# Nanobody variants against a Staphylococcus massiliensis DUF1798 family protein

A phenylalanine in a loop, flanked by two tyrosines in the surrounding sequence, marks this site on the DUF1798 family protein of Staphylococcus massiliensis. Beside it run helices rich in charged residues. Every structure and binding effect described here is computed, not measured.

Target sequence: MDRHVLKELQVILDEIFQRFTSSKEGHAYDFYKEVVPYTKEVDAKLDLLIEEKQNIVELPYMNPMKFDNFIEHFKELTVECHFDKSRKLFIEKHKAVTYDLNYIQQHLGDIDV

Starting nanobody (VHH): QVQLVESGGGLVQAGGSLRLSCAASGSISRLRFMGWYRQAPGKERELVAAILIRSGSTYYADSVKGRFTISRDNAKNTVYLQMNSLKPEDTAVYYCAALGSRNSDLYWGQGTQVTVSS

Here is the predicted structure of the unmutated complex.
């Protein structure tokens, strides 16, 4: 697997949190001009990770259902971070998605380190 | 492809109510998001309300919070916009929109006119 995709997705989770913070501070994101293009960019990177699903679901803590949920929650965050919604619910989902991404990166190894 | 068909628009007096419907058909298995935009003459389309298909989480523009409610009938792949306490500034063409899960394709309905008389 391309380890750069995992690192890019980790940076994207940080960007998602920054966008959420801006939303809570009153910044309005245009859904058509800003949110949709952002989701397309992230979806393209998630598709690269999805190509590795067969390897990822073989990890001790993974299975097909957990992987599919991780992907769908990640995709939900790309939209949700642009709206003023409950901080608690957003943070819980963001932590869960971050945990799963870190687990995948740790267990698939860091070949370039 | 996804097709979106709006209905329920019309003329109403200020303070009145309308309920818009949007039925989705076609390749609808992986919609991520459905919602409503509106466009008043000479203005850009603005998001009014939206619902995440999987979680059911809803979102509203500040200008409609407390007055509009979006809901969904999963069995019919239909979303509704209940519009209460309507104001003349709510006058616009209302468009249903949907976001696909796989390609983030954005789908639009043809729109339904809502006119609120003062």
């Amino acid at each position: 697997m391309d380890r750069h995709v995992l690192k890019e997705l980790q940076v994207i989770l940080d960007e998602i949190f920054q966008r959420f913070t801006s939303s809570k501070e009153g910044h309005a994101y245009d859904f058509y001009k800003e949110v949709v293009p952002y989701t397309k960019e992230v979806d393209a990177k998630l598709d690269l990770l999805i190509e590795e699903k067969q390897n990822i679901v073989e990890l001790p803590y993974m299975n097909p259902m957990k992987f599919d949920n991780f992907i769908e929650h990640f995709k939900e965050l790309t939209v949700e971070c642009h709206f003023d919604k409950s901080r608690k619910l957003f943070i819980e989902k963001h932590k869960a998605v971050t945990y799963d991404l870190n687990y995948i990166q740790q267990h698939l190894g860091d070949i370039d380190v | 492809q996804v097709q979106l068909v709006e209905s329920g628009g019309g003329l109403v007096q200020a303070g009145g109510s309308l309920r818009l419907s949007c039925a989705a058909s076609g390749s609808i298995s992986r919609l991520r998001f459905m919602g409503w935009y509106r466009q008043a003459p000479g203005k850009e389309r603005e998001l009014v309300a939206a619902i995440l298909i999987r979680s059911g989480s809803t979102y509203y523009a500040d200008s409609v919070k407390g007055r509009f409610t979006i809901s969904r009938d999963n069995a019919k792949n239909t979303v509704y916009l209940q519009m209460n306490s309507l104001k003349p500034e709510d006058t616009a063409v209302y468009y249903c929109a949907a976001l696909g899960s796989r390609n983030s394709d954005l789908y639009w309905g043809q729109g339904t006119q809502v006119t609120v008389s003062s």

Numbering is sequential along each chain, not by an antibody scheme. All changes are in the nanobody. Each candidate is compared with the parent sequence, the best design so far, and replaces it only if predicted binding improves.

1. With R32S, R54E and S101T, predicted affinity is lower. In the parent, CDR1 R32 forms a salt bridge with target D43, CDR2 R54 rests against target E72, and CDR3 S101 makes a backbone hydrogen bond to target K75. The candidate cannot be placed reliably, so repulsion between the new glutamate and E72 is only a possible cause.

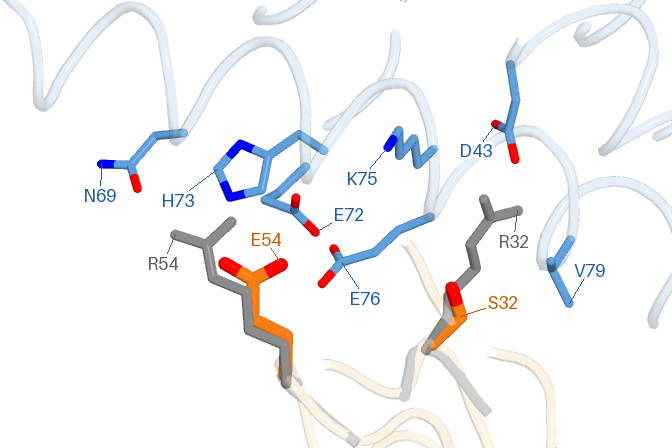
R54E and R32S laid onto the parent's pose near target D43, E72 and K75, with old side chains gray, new ones orange and target residues blue. Each close-up shows one of several predicted models, with close polar atoms joined by dashes; the text goes by what most predictions agree on, which may be fewer bonds.

2. R32L, F33L and N103T give a better predicted binder, which becomes the parent sequence. R32 paired with target D43 but also brought its positive charge close to target K75. Leucine gives up the salt bridge and packs against K75 and E76, plausibly using their carbon stems without the repulsion. Nanobody L33 still contacts target F31, T103 remains peripheral, and nanobody D105 gains a salt bridge to target K40. No change is tested alone.

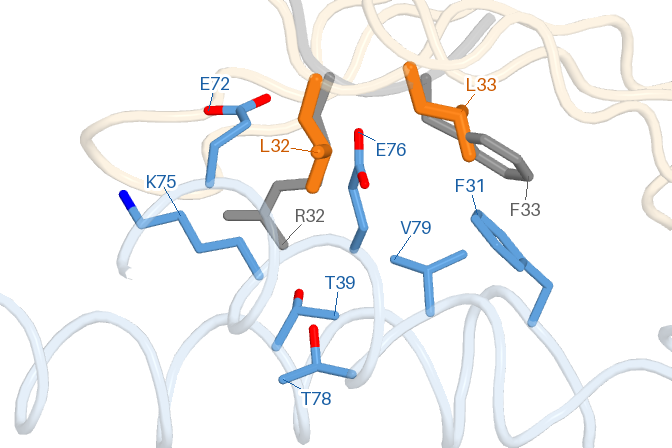
R32L and F33L with target F31, K75, E76 and V79.

3. S55M is expected to reduce affinity. The CDR2 serine only grazes target E76 and E80, and the methionine variant has no dependable pose. A long hydrophobic side chain may fit poorly at this acidic edge.

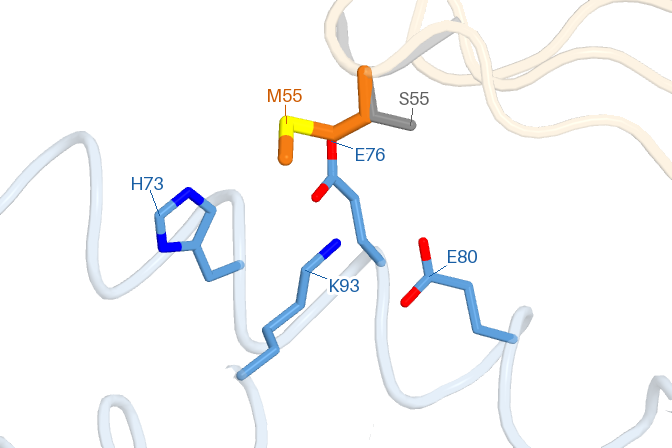
S55M laid onto the parent's pose near target E76 and E80.

4. After L31F, S101T, T103N and S104G, predicted binding is essentially unchanged, and the parent stays. Glycine loses the hydrogen bond from CDR3 S104 to target D43 and its packing on T39 and K40, and the D105 salt bridge also disappears. T101 keeps the backbone bond to target K75, while positions 31 and 103 make little or no contact. The lost interactions appear dispensable or offset here.

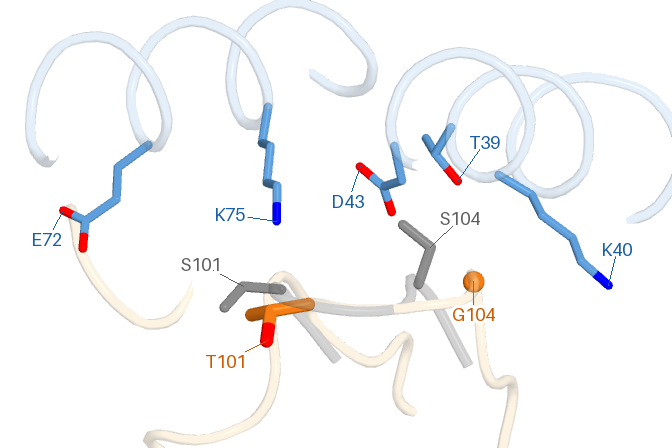
S104G and S101T with target T39, K40, D43 and K75.

5. Y59F makes a much better predicted binder and is carried forward. The CDR2 tyrosine packs on target E80 and F83, and phenylalanine extends that contact to V79 and K85. Removing the hydroxyl probably lets the ring settle against this patch without burying a polar group. The gain comes despite loss of the bridge from D105 to target K40.

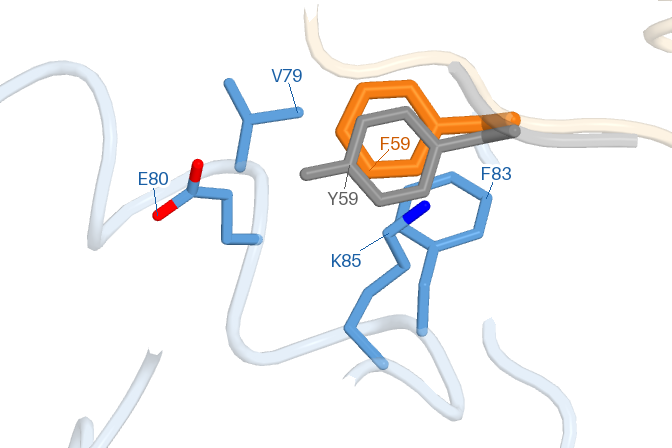
Y59F with target V79, E80, F83 and K85.

6. L32Q, T58E, F59W and T103R lower predicted affinity sharply. The pose shifts, and W59 retains only target F83 from the phenylalanine's patch. E58 loses the backbone hydrogen bond to target K85, Q32 moves from K75 toward V79, and R103 only brushes D43. Nanobody L52 and R54 also lose contacts. Tryptophan may be too large, although any of the changes could contribute.

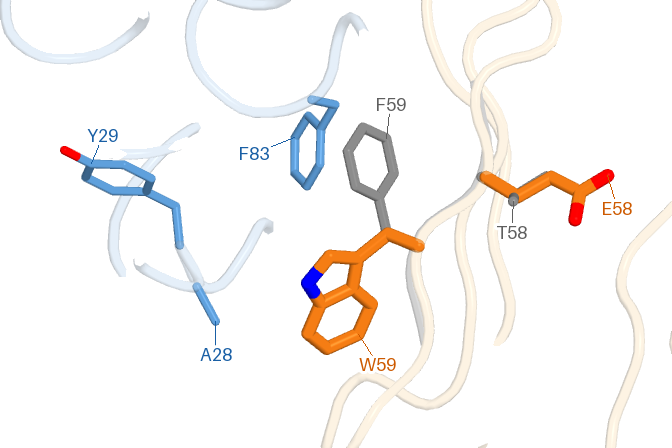
F59W and T58E near target A28, Y29 and F83, with the parent laid onto the new pose.

7. L99M is expected to reduce affinity greatly. The CDR3 leucine lies at the margin of target V36 and T39, whereas methionine packs on F31 and V36. These added contacts do not explain the loss. The branched leucine may support the loop's shape better.

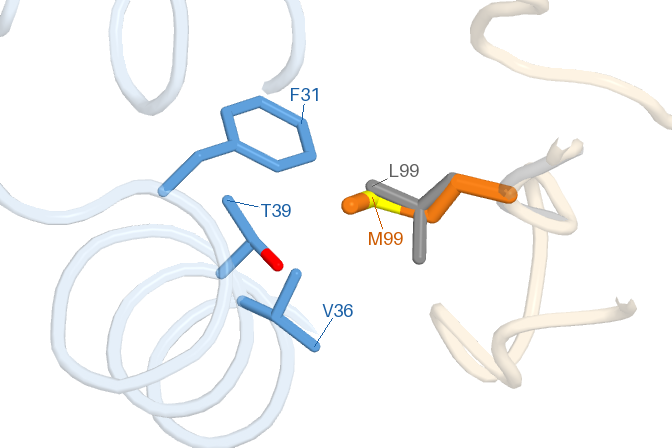
L99M with target F31, V36 and T39.

8. Combining F59Y, S101R, R102A and T103N yields a far poorer predicted binder. R101 forms salt bridges with target E72 and E76 in place of the serine's hydrogen bonds to E72 and K75, while positions 102 and 103 stay marginal. However, the pose shifts, Y59 keeps only target F83, and nanobody T58 loses its bond to K85. Weaker CDR2 contact may outweigh the new charge pairs.

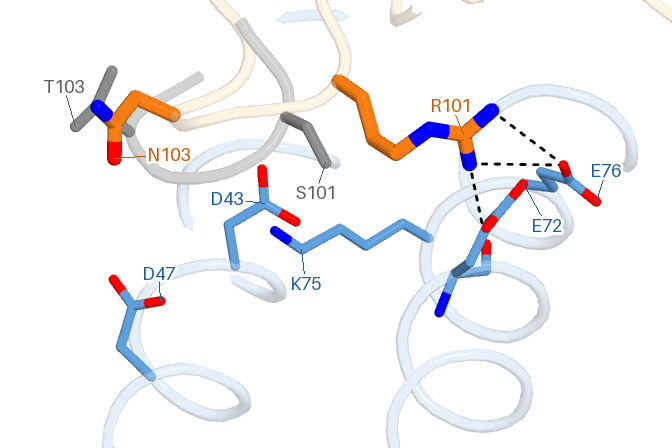
S101R and T103N with target D43, D47, E72 and E76.

9. Predicted binding is strongly reduced by F59Y, T103N and S104G. Y59 again lets go of target V79, E80 and K85. G104 loses packing on target K40 but bonds to D43 through the backbone. Both CDR3 changes were part of the neutral candidate 4, so the restored hydroxyl is the likeliest cause.

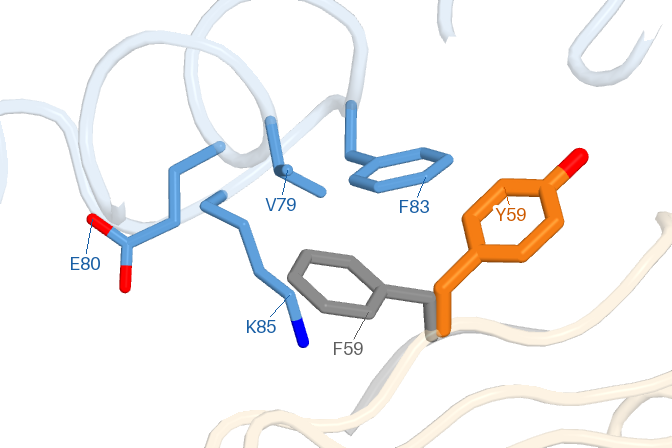
F59Y with target V79, E80, F83 and K85.

10. With F59V, L99N and R102T, predicted affinity is much lower. No reliable pose emerges, which leaves the explanation uncertain. Valine is probably too short to span target V79 to K85 as the ring does, and asparagine puts a polar group where leucine lay near target V36.

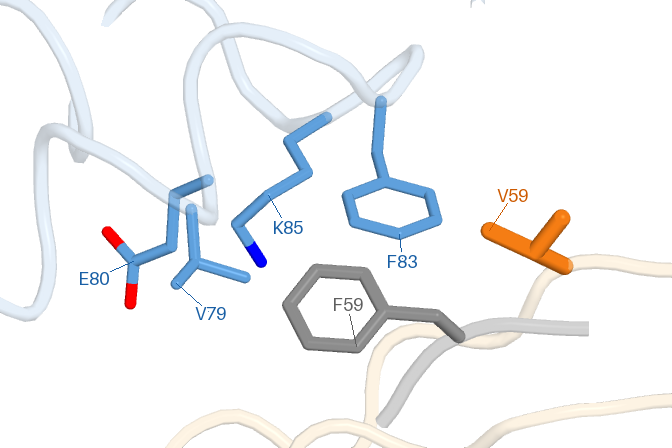
F59V with target V79, E80, F83 and K85.

11. L31F, S57T, S101R and R102A are expected to enhance affinity, and this candidate is the new parent sequence. R101 turns the serine's hydrogen bond with target E72 into a salt bridge and preserves the backbone bond to K75. A102 removes a positive charge near that lysine, and the bridge from D105 to target K40 returns. Nanobody F31 has no stable contact, and T57 stays peripheral. The same changes at 101 and 102 accompanied a loss in candidate 8, suggesting that any benefit depends on context, such as keeping F59.

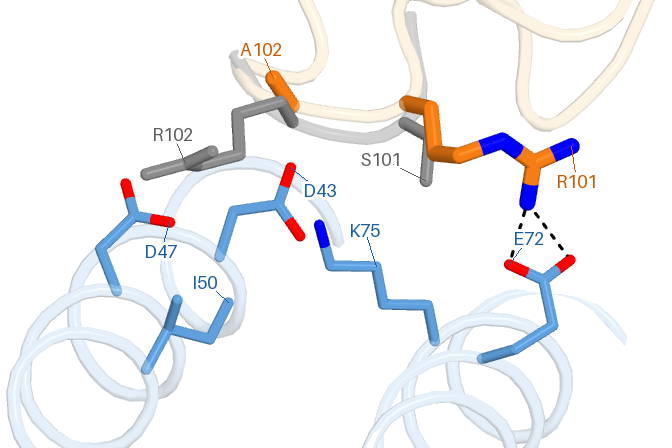
S101R and R102A with target D43, D47, E72 and K75.

12. F59Y, R101N, T103N and S104A produce a much poorer predicted binder. The ring at 59 is again left with target F83 alone, and N101 offers E72 a hydrogen bond instead of a salt bridge. A104 loses the serine's bond to target D43 but packs along T39, K40 and D43 and makes a backbone bond to K40, evidently without making up the difference.

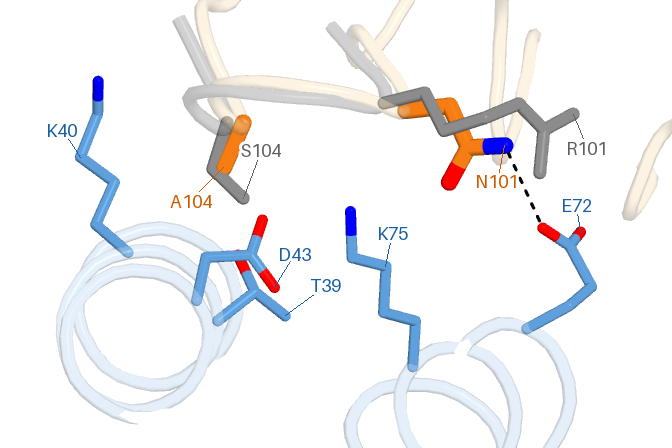
S104A and R101N with target T39, K40, D43 and E72.

13. Predicted affinity falls steeply with L32R, F59Y and R101N. Compared with leucine, R32 adds a salt bridge to target D43 and a hydrogen bond to T78, but it restores the like charge beside K75. N101 loses the link to target E72, Y59 contacts only F83, and framework L47 leaves target F31. The cost cannot be assigned to one change.

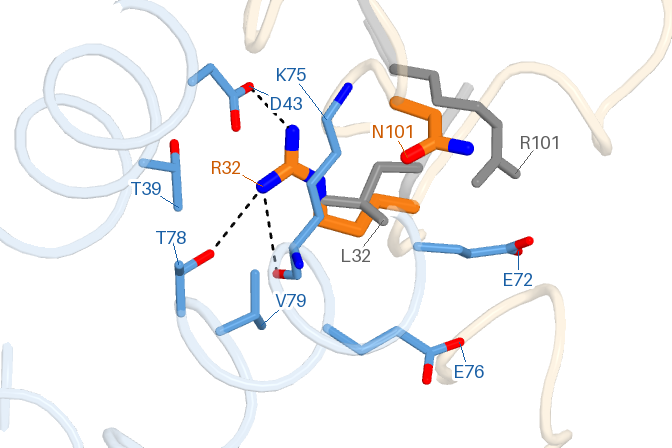
L32R and R101N with target D43, E72, K75 and T78.

14. For T57N, F59Y, A102R and T103N, predicted binding is greatly reduced. N57 and Y59 both gain hydrogen bonds to target E80, and the tyrosine keeps most of the ring's packing, though not V79. Positions 102 and 103 still make only glancing contact. The contacts explain little of so large a loss, but the new bonds may not repay the cost of stripping water from E80.

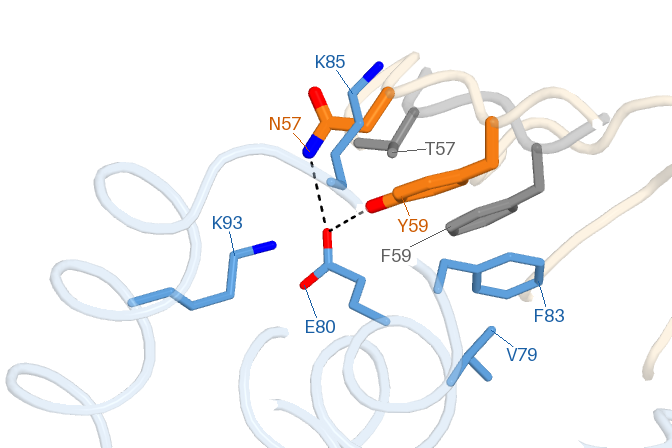
F59Y and T57N with target V79, E80, F83 and K85.

15. L32S, R54K and S104K are expected to reduce affinity substantially. S32 lacks the leucine's packing on target K75, and K54 stays against E72 but loses the arginine's hydrogen bond to N69. K104 trades the bond to target D43 for a salt bridge with D47, while nanobody R101 loses its backbone bond to K75. The loosened hold on the helix bearing N69 and K75 may be responsible.

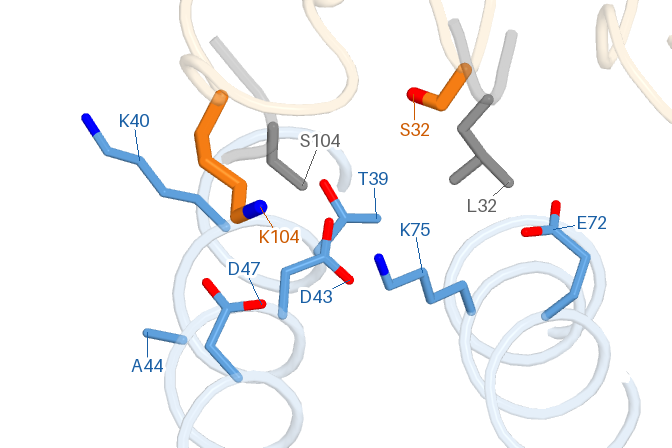
S104K and L32S with target K40, D43, D47 and K75.

16. S55T is a far poorer predicted binder. Like serine, threonine only skims target E76, but its neighbours rearrange. Nanobody L52 loses packing on E76, and R54 leaves target N69 for H73 and E76, coming near the like charge of K93. The added methyl group seems to act indirectly, by disturbing CDR2.

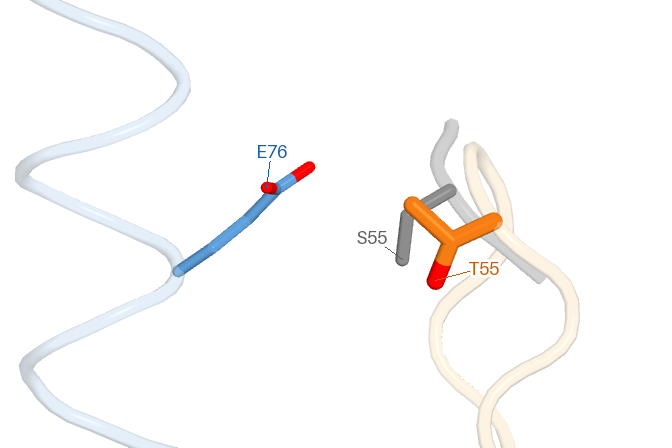
S55T beside target E76.

17. With L32Y, F59Y, L99H and T103D, predicted affinity is far lower. The parent's L32, F59 and L99 pack on target K75, the F83 patch and T39, respectively. The candidate has no trustworthy pose, so it is only an inference that more polar side chains disrupt these contacts.

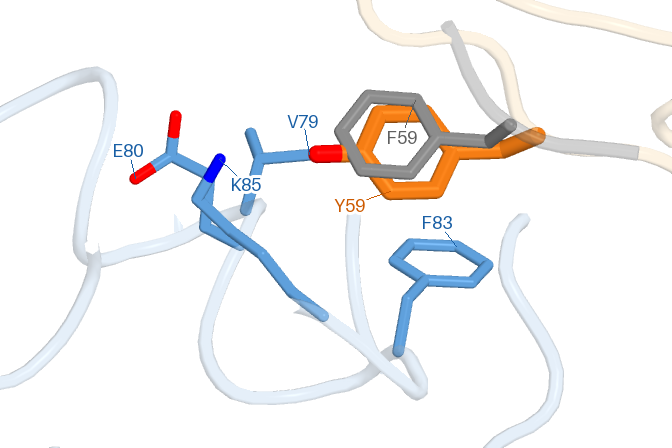
F59Y with target V79, E80, F83 and K85.

Candidate 11 is the best design overall. It carries L31F, R32L, F33L, S57T, Y59F, S101R, R102A and N103T and is a much better predicted binder than the start, with moderate confidence in the modelled interface.

Final nanobody: QVQLVESGGGLVQAGGSLRLSCAASGSISRFLLMGWYRQAPGKERELVAAILIRSGTTFYADSVKGRFTISRDNAKNTVYLQMNSLKPEDTAVYYCAALGRATSDLYWGQGTQVTVSS

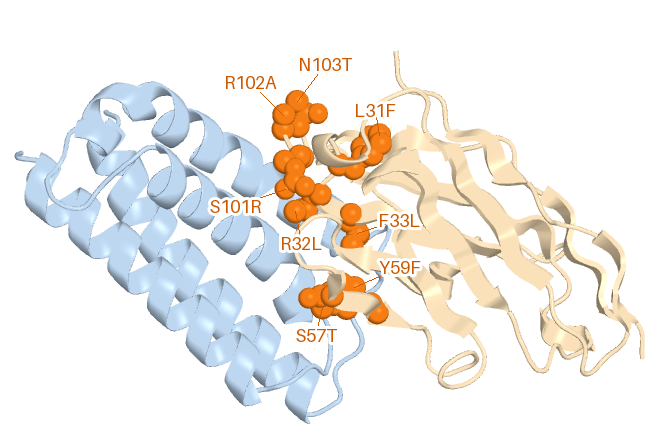
The final complex, with the target pale blue, the nanobody pale orange and side chains that differ from the start as orange spheres.

The predictions favor hydrophobic cover for the target's aromatic loop residues, with charge pairs along the helices. The clearest preference is phenylalanine at nanobody position 59, against target V79, E80, F83 and K85. Nanobody L33, Y37 and L47 cover target F31, and L106 and W108 cover target Y32, although of these only position 33 was varied.

Along the helices, the favored design places leucine at 32 against target K75 and arginines at 54 and 101 beside E72, with D105 paired to target K40. This arrangement rests on combined changes and is less certain. Single changes support keeping a small serine at 55 and leucine at 99. The predictions argue against methionine at either position, threonine at 55, tyrosine at 59 and, more tentatively, other sizes of side chain at 59 or arginine at 32. Extra contacts or salt bridges alone do not ensure higher predicted affinity.